# Fitting a minibinder to a greasy helix on an Arthrobacter acyltransferase

A methionine juts from a helix of this Arthrobacter acyltransferase, in the middle of a hydrophobic strip bordered by arginines. The starting design, a 66-residue minibinder, lays two helices against that strip. Every structure and outcome here comes from computation, with no assay behind it.

Target (possibly a single domain): MAAFLLPPYSMRRVRAMCFRLGGAKIALGSEICGGTRMTGSTVHIGKGSFIGADVLIEANTSAEVRVGENVAIGPRTTILTSTHEIGEHKKRAGNAVARSVSIGDGAWIGANATILPGISIGSGAVVAAGTVVHKDVPGSVVVGGQPVRLIRNLSVTS

Starting binder: DDEFSDDELAEIFMEMMREEVEQGADMEEIIALFKLAYELLKDRVSEEILERMEAFLDFLEERLAQ

Backbone model:
Amino acid sequence: MAAFLLPPYSMRRVRAMCFRLGGAKIALGSEICGGTRMTGSTVHIGKGSFIGADVLIEANTSAEVRVGENVAIGPRTTILTSTHEIGEHKKRAGNAVARSVSIGDGAWIGANATILPGISIGSGAVVAAGTVVHKDVPGSVVVGGQPVRLIRNLSVTS
Amino acid sequence: DDEFSDDELAEIFMEMMREEVEQGADMEEIIALFKLAYELLKDRVSEEILERMEAFLDFLEERLAQ
Repeated sequence: MAAFLLPPYSMRRVRAMCFRLGGAKIALGSEICGGTRMTGSTVHIGKGSFIGADVLIEANTSAEVRVGENVAIGPRTTILTSTHEIGEHKKRAGNAVARSVSIGDGAWIGANATILPGISIGSGAVVAAGTVVHKDVPGSVVVGGQPVRLIRNLSVTS
Repeated sequence: DDEFSDDELAEIFMEMMREEVEQGADMEEIIALFKLAYELLKDRVSEEILERMEAFLDFLEERLAQ
């Protein structure tokens, strides 16, 4: 009950420092809302970035997650770096694979998005809420929908 | 990208916590996060910084008791 009454947006800069003290490469001045988890310390978050509530960042020793400067990540978004090769029919989850994820400066990731292993999201890109991103996203575009598609281009100067 | 020693990080963290206390943040949450940071730093910082962190925690717990 008390946890429901404590808003996840309190102590955001302090929380980011705690992740930094735990080993993640979090720039001072970044903000991380409550409920957000990192499964490892190979996470980089650049200056001015805001990580929403209940975000999951999966990182491991073989794959990093790099979030640039001034990135906003909406609540409940999941960033994955682990997967499997598709195996034979008797065990479809085959050999384990780790692939890094990068999110460019100024990108805006909407709420409840899923970023799959190995994805690069370009600078200034916008990922609409609820999008499953299974292809790289160029800079300064809006993508969304199921399956993900280009919605429109954005100006790189404004 | 920025490089700070563990002593410097501890000092920055204590200053951030002083600001949260001044702004009226929840003292139980402050103490919980400070204890987490203390556990992460206690074997990494100088004795001087460790003593300051322990004194800071005493101050926080005394304020909560009021």

Binder helix 1 runs along target Val14 and Met17, while helix 2 spans target Met11, Cys18 and Leu21. Residues belong to the binder unless marked as the target's. Each candidate is built on, and compared with, the incumbent, meaning the best design so far.

## The core around target Val14 and Cys18

The candidate with Asp2 to Tyr, Ile12 to Tyr and Phe13 to Trp is predicted to bind far less avidly than the incumbent. It has no reliable placement, so its contacts are unknown. Plausibly, larger rings crowd target Met17, which Ile12 and Phe13 already cover, and Tyr2 cannot replace Asp2's salt bridge to target Arg20.

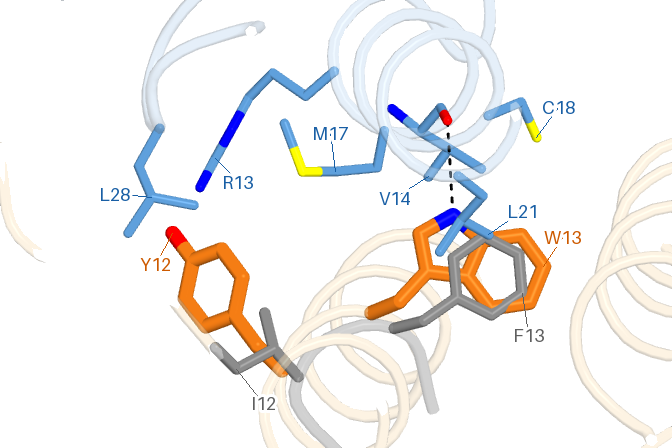
Phe13 to Trp and Ile12 to Tyr near target Val14, Met17 and Cys18, with old side chains gray, new ones orange and target residues blue. The close-ups each come from a single predicted structure, whose polar contacts are dashed; the text follows the consensus of the predictions, so the two can differ.

Phe4 to Tyr, Ala25 to Leu and Leu33 to Val produce looser predicted binding. Tyr4 stays on target Leu28, and Leu25 reaches target Ser10. The likeliest cost is at position 33: leucine spans target Met11, Val14 and Cys18, whereas the shorter valine reaches only Met11.

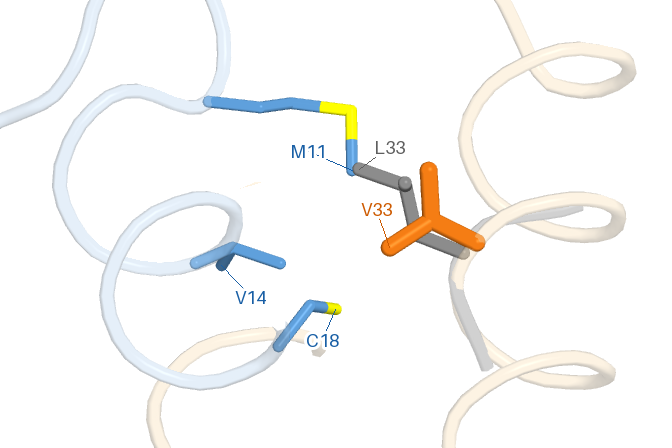
Leu33 to Val beside target Met11, Val14 and Cys18.

Applied to the incumbent, Phe13 to Leu with Leu36 to Tyr is roughly binding-neutral in the model, and is not adopted. Leu13 keeps target Met17 but gives up Val14 and Cys18. Tyr36 still covers target Cys18, and Glu19 gains a salt bridge to target Arg13, so gains may offset losses.

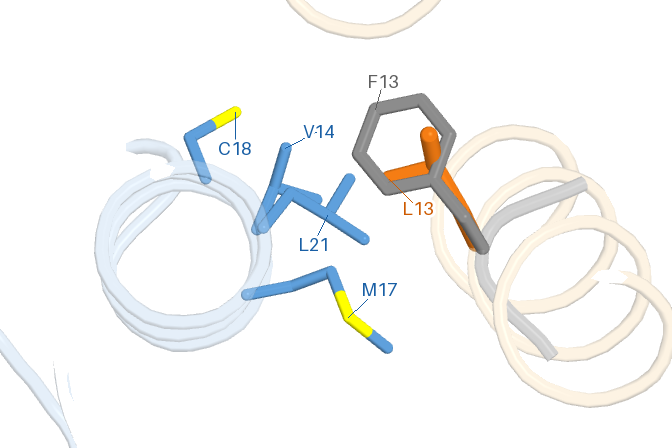
Phe13 to Leu among target Val14, Met17, Cys18 and Leu21.

For Asp2 to Ile, Glu29 to Val and Leu33 to Met, the computed outcome is strongly negative. The salt bridges to target Arg20 and Arg15 disappear, as does Glu29's hydrogen bond to target Ser10. Met33 also trades target Cys18 for Arg15. New hydrophobic contacts apparently cannot repay those losses.

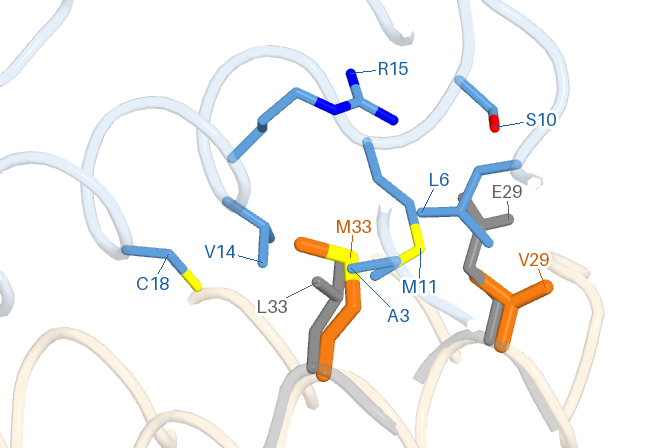
Leu33 to Met and Glu29 to Val near target Ser10, Met11, Arg15 and Cys18.

## Helix 1 along target Met17

Engineered into the incumbent, Phe13 to Ile, Glu20 to Lys and Arg44 to Met greatly loosen predicted binding. The model finds no convincing arrangement. The edits remove a central ring, put positive charge near an arginine-rich surface and delete the group that hydrogen-bonds to target Leu21's backbone; any could be responsible.

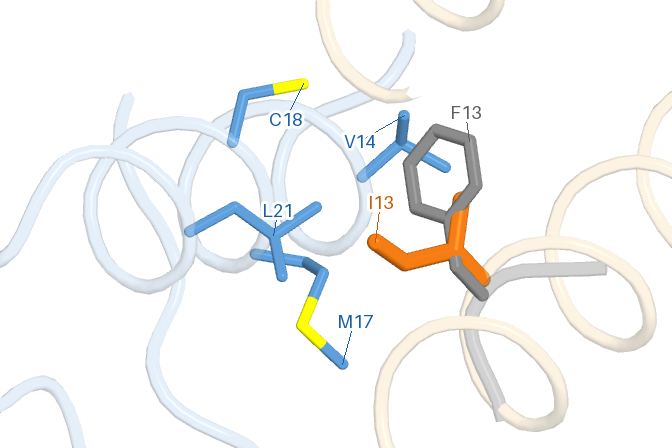
Phe13 to Ile, overlaid on the earlier design's pose, with target Val14, Met17, Cys18 and Leu21.

With Phe4 to Tyr, Met16 to Gln and Leu41 to Phe, expected binding goes down sharply. Tyr4 and Phe41 keep their partners, target Leu28 and Leu21. Met16 lies across target Arg13, Val14 and Met17, but Gln16 only grazes them, suggesting that a polar amide is a poor cover for this surface.

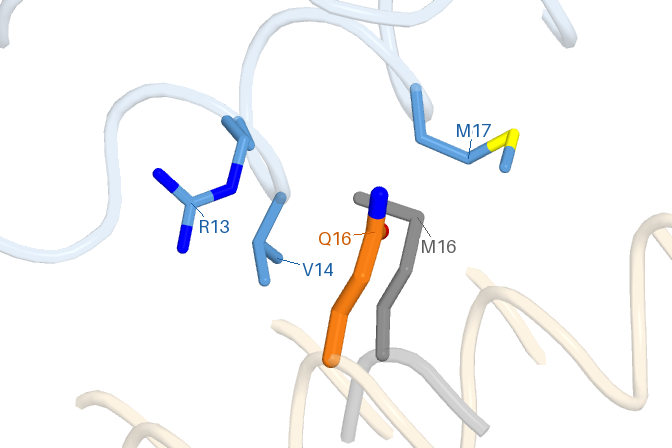
Met16 to Gln facing target Arg13, Val14 and Met17.

The variant with Leu9 to Ile, Met16 to Asn and Glu20 to Asp is predicted to bind much less avidly. Ile9 leaves target Met17 and Leu21, Asn16 hardly reaches the surface, and Asp20 loses target Val14. Arg44's hydrogen bond goes too. Helix 1 seems to need more reach than these side chains offer.

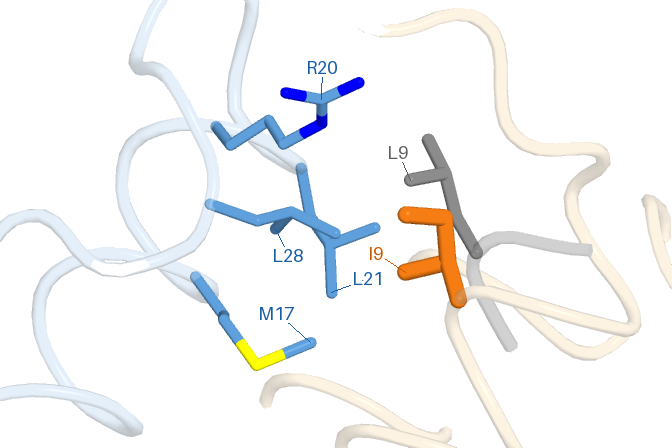
Leu9 to Ile near target Met17, Arg20, Leu21 and Leu28.

Asp2 to Trp, Leu9 to Met and Ala37 to Phe give far looser modelled binding, with no trustworthy complex. Ala37 already brushes target Leu21, so a ring there may be too bulky, although the loss of Asp2's charge is another suspect.

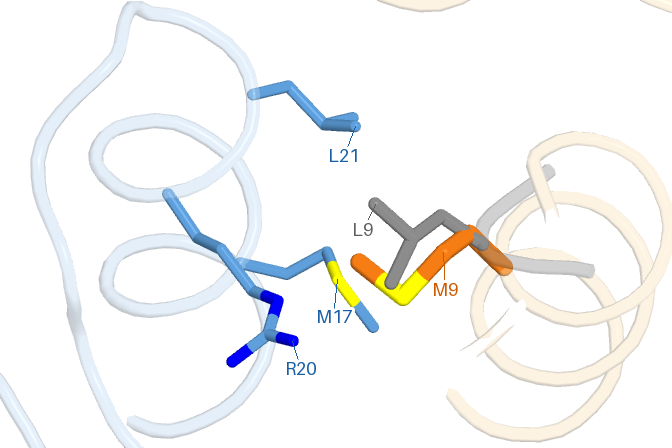
Leu9 to Met beside target Met17, Arg20 and Leu21.

## The ends of the strip, target Met11 and Leu21

Ala25 to His, Leu40 to Ala and Arg44 to Lys strongly disfavor predicted binding. His25 gains a firmer contact with target Met11, but Ala40 falls short of target Gly22, and Lys44 drops the hydrogen bond to target Leu21's backbone. Lysine keeps the charge, so that bond probably depends on arginine's reach and geometry.

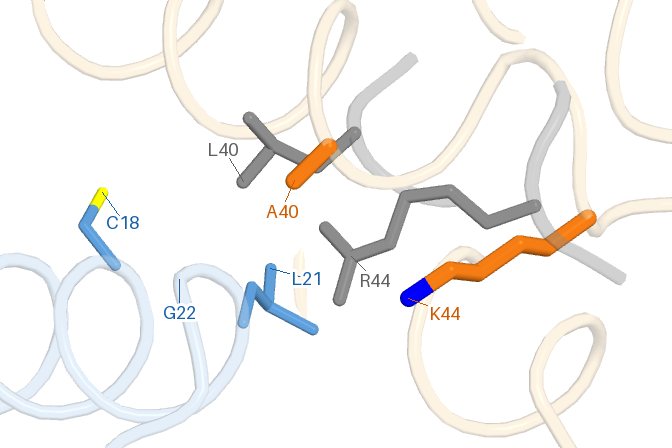
Leu40 to Ala and Arg44 to Lys near target Cys18, Leu21 and Gly22.

For Met17 to Trp with Glu20 to Met, the computed outcome is heavily negative. Trp17 loses the hold that methionine has on target Met11 and Val14, and Met20 keeps only target Val14. The whole binder shifts, pulling Phe4 off target Leu28, perhaps because the indole does not fit.

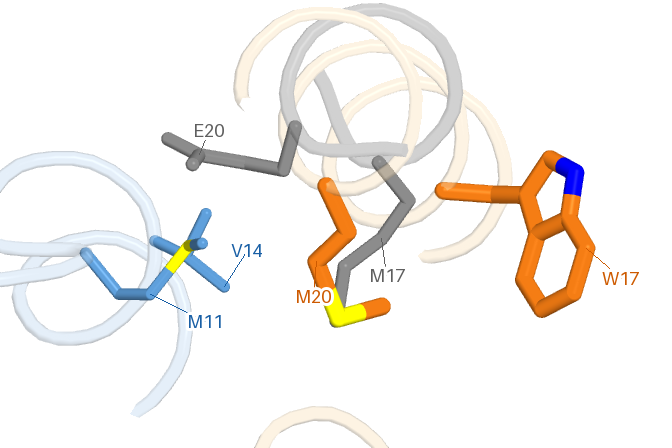
Glu20 to Met and Met17 to Trp near target Met11 and Val14.

Introducing Asp2 to Glu, Ala37 to Leu and Leu40 to Thr loosens predicted binding drastically. No dependable binding mode emerges. Glu2 preserves the charge, which makes crowding at 37 or shortening at 40 more tempting explanations, though neither is isolated.

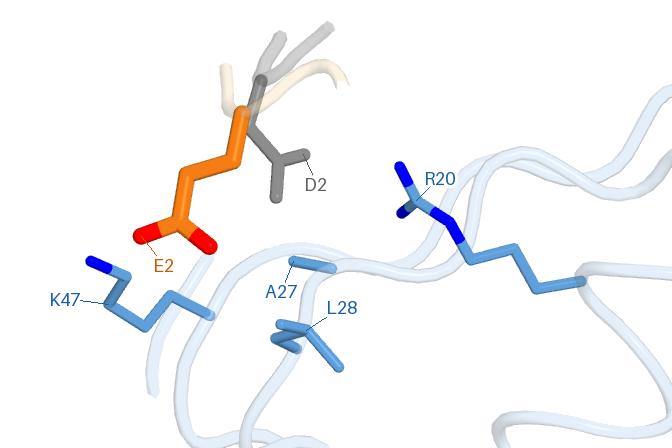
Asp2 to Glu near target Arg20, Ala27, Leu28 and Lys47.

With Phe4 to Tyr, Ala37 to Gly and Leu40 to His, expected binding goes up, and all three are carried forward. Tyr4 keeps target Leu28, and His40 covers target Leu21 and Gly22 as leucine does. Gly37 skims target Cys18 and Leu21, while Phe13 leaves target Val14. Removing a methyl may let helix 2 settle closer, but the contacts hardly explain the gain.

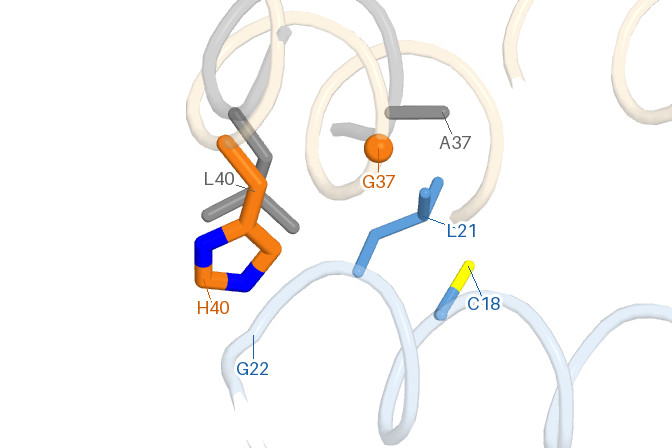
Leu40 to His and Ala37 to Gly beside target Cys18, Leu21 and Gly22.

## The rim and the flank near target Arg20

The candidate with Asp1 to Asn, Tyr4 to Trp and Leu9 to Asn is predicted to bind far less avidly. Asn1 loses aspartate's faint contacts, including those with target Arg20 and Lys47. Trp4 stays on target Leu28, and Asn9 keeps target Met17 and Leu21 while hydrogen-bonding to Arg20. These contacts leave so large a drop unexplained.

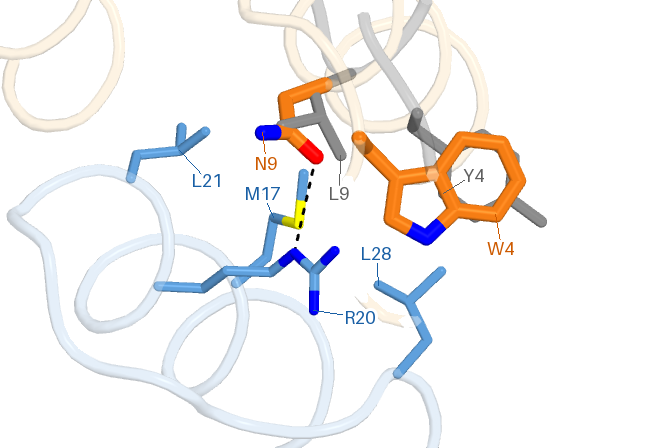
Leu9 to Asn and Tyr4 to Trp near target Met17, Arg20, Leu21 and Leu28.

Ala32 to Arg with Glu47 to Pro produces tighter predicted binding, giving a new incumbent. Neither position holds a lasting target contact before or after, though Leu9 regains target Arg20. The effect may be indirect, perhaps through proline stiffening the start of helix 3.

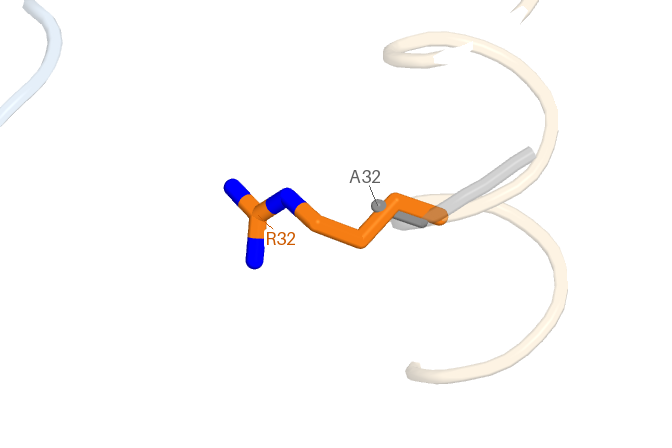
Ala32 to Arg, with no target residue close enough to be drawn.

Applied to this incumbent, Ile12 to Val with Leu41 to Met disfavors modelled binding. The partners remain target Met17 and Leu21 respectively. A smaller valine and a floppier methionine may fit less snugly, but the contacts do not show it.

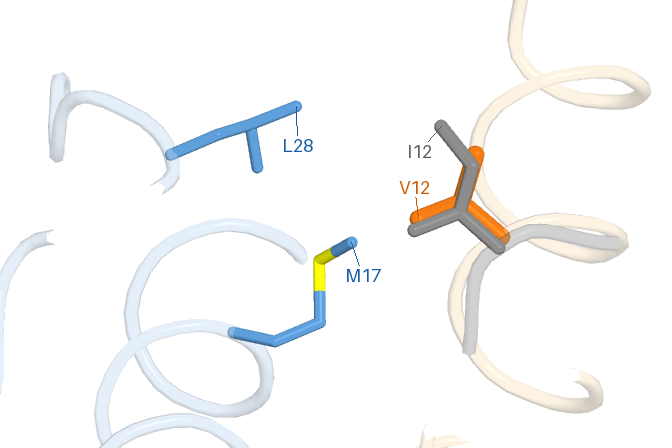
Ile12 to Val near target Met17 and Leu28.

For Leu9 to Gln, Met17 to Ile and Leu36 to Ile, the computed outcome is positive, and the incumbent takes all three. Gln9 gives up target Met17 but keeps Leu21 and hydrogen-bonds to Arg20, while Asp1 loses a salt bridge to that arginine. Ile17 retains target Val14 without Met11, and Ile36 stays on target Cys18. Glutamine plausibly suits this border between grease and charge, though the credit cannot be divided.

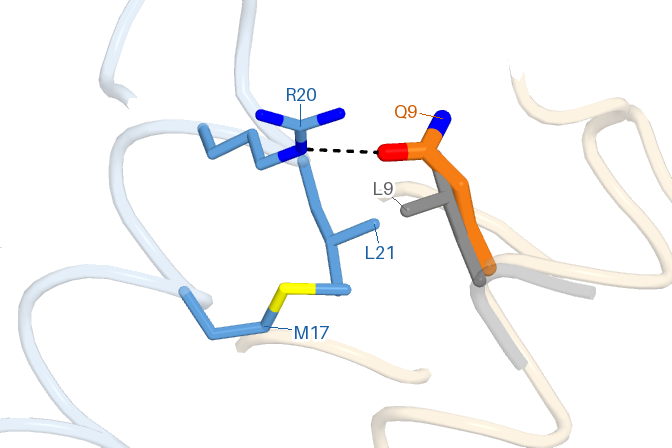
Leu9 to Gln beside target Met17, Arg20 and Leu21.

Engineering in Gln23 to Phe, Ala25 to Tyr and Leu41 to His greatly loosens predicted binding. Phe23 finds target Phe4, Tyr25 swaps target Met11 for Leu5, and His41 stays on target Leu21. Meanwhile Gln9, Met16 and Glu20 lose target Leu21, Arg13 and Val14 respectively, as if the new rings lever helix 1 away.

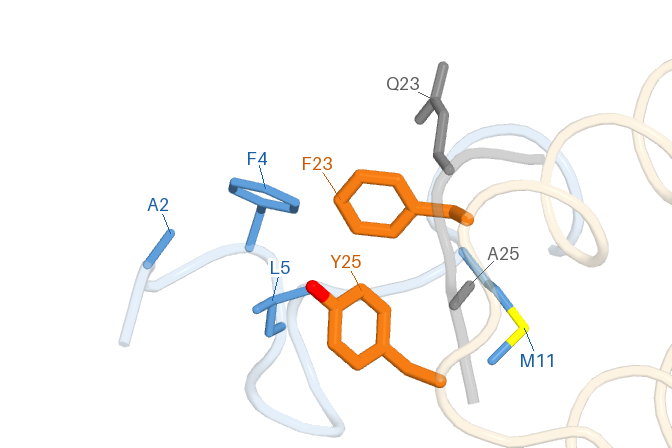
Ala25 to Tyr and Gln23 to Phe near target Phe4, Leu5 and Met11.

With Phe13 to Leu and Leu41 to Arg, expected binding goes down steeply. Leu13 keeps the same partners, and Arg41 adds hydrogen bonds to the backbone of target Arg20 and Leu21. However, Ile17 loses target Val14, and Leu33 loses target Met11 and Val14. Polar gains at one end seem to cost hydrophobic contact at the other.

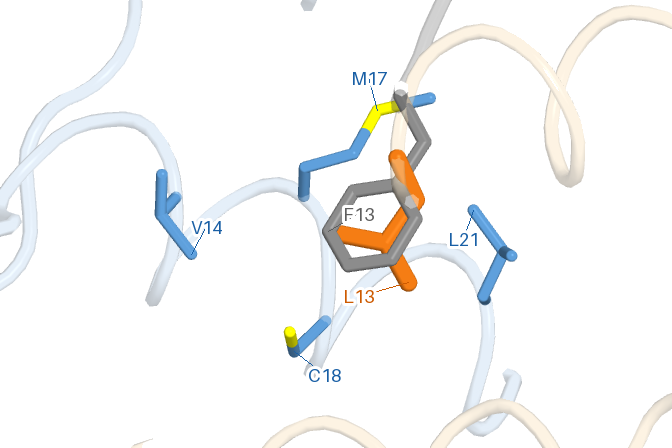
Phe13 to Leu among target Val14, Met17, Cys18 and Leu21.

## The whole interface

The best design carries Tyr4, Gln9, Ile17, Arg32, Ile36, Gly37, His40 and Pro47. It has a confidently modelled interface and is predicted to bind far better than the start.

Final binder: DDEYSDDEQAEIFMEMIREEVEQGADMEEIIRLFKIGYEHLKDRVSPEILERMEAFLDFLEERLAQ

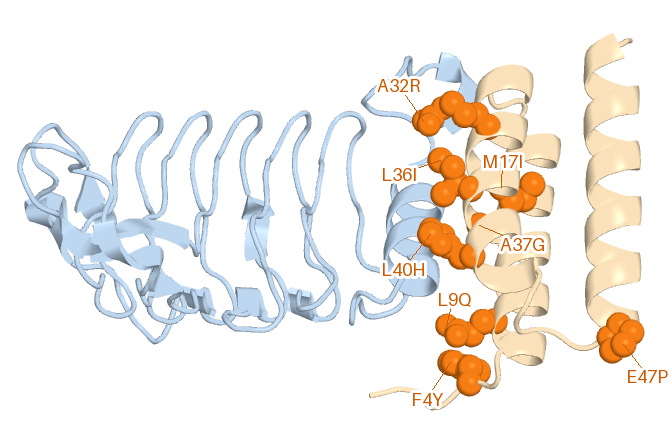
The final complex, with the target pale blue, the binder pale orange and side chains that differ from the start as orange spheres.

Since every candidate combines edits, preferences at single positions are inferences. The predictions favor a continuous hydrophobic core: Ile12, Phe13 and Met16 around target Met17, Ile17 on target Val14, Ile30 and Leu33 on target Met11, Ile36 on target Cys18, and Leu41 on target Leu21. An aromatic ring at position 4 covers target Leu28, while position 37 appears best kept tiny.

At the rim, they favor side chains with enough reach and a matching partner: Gln9 for target Arg20, Glu29 for target Arg15, His40 over target Leu21 and Gly22, and Arg44 for target Leu21's backbone. Glu20 contributes by resting against target Met11 and Val14. Arg32 sits near the like charge of target Arg15, so it is no evidence that this site wants cations.

The predictions argue against polar amides at 16, bulk at 17 or 37, short side chains at 33 or 40, and new peripheral contacts that pull the binder off the hydrophobic strip.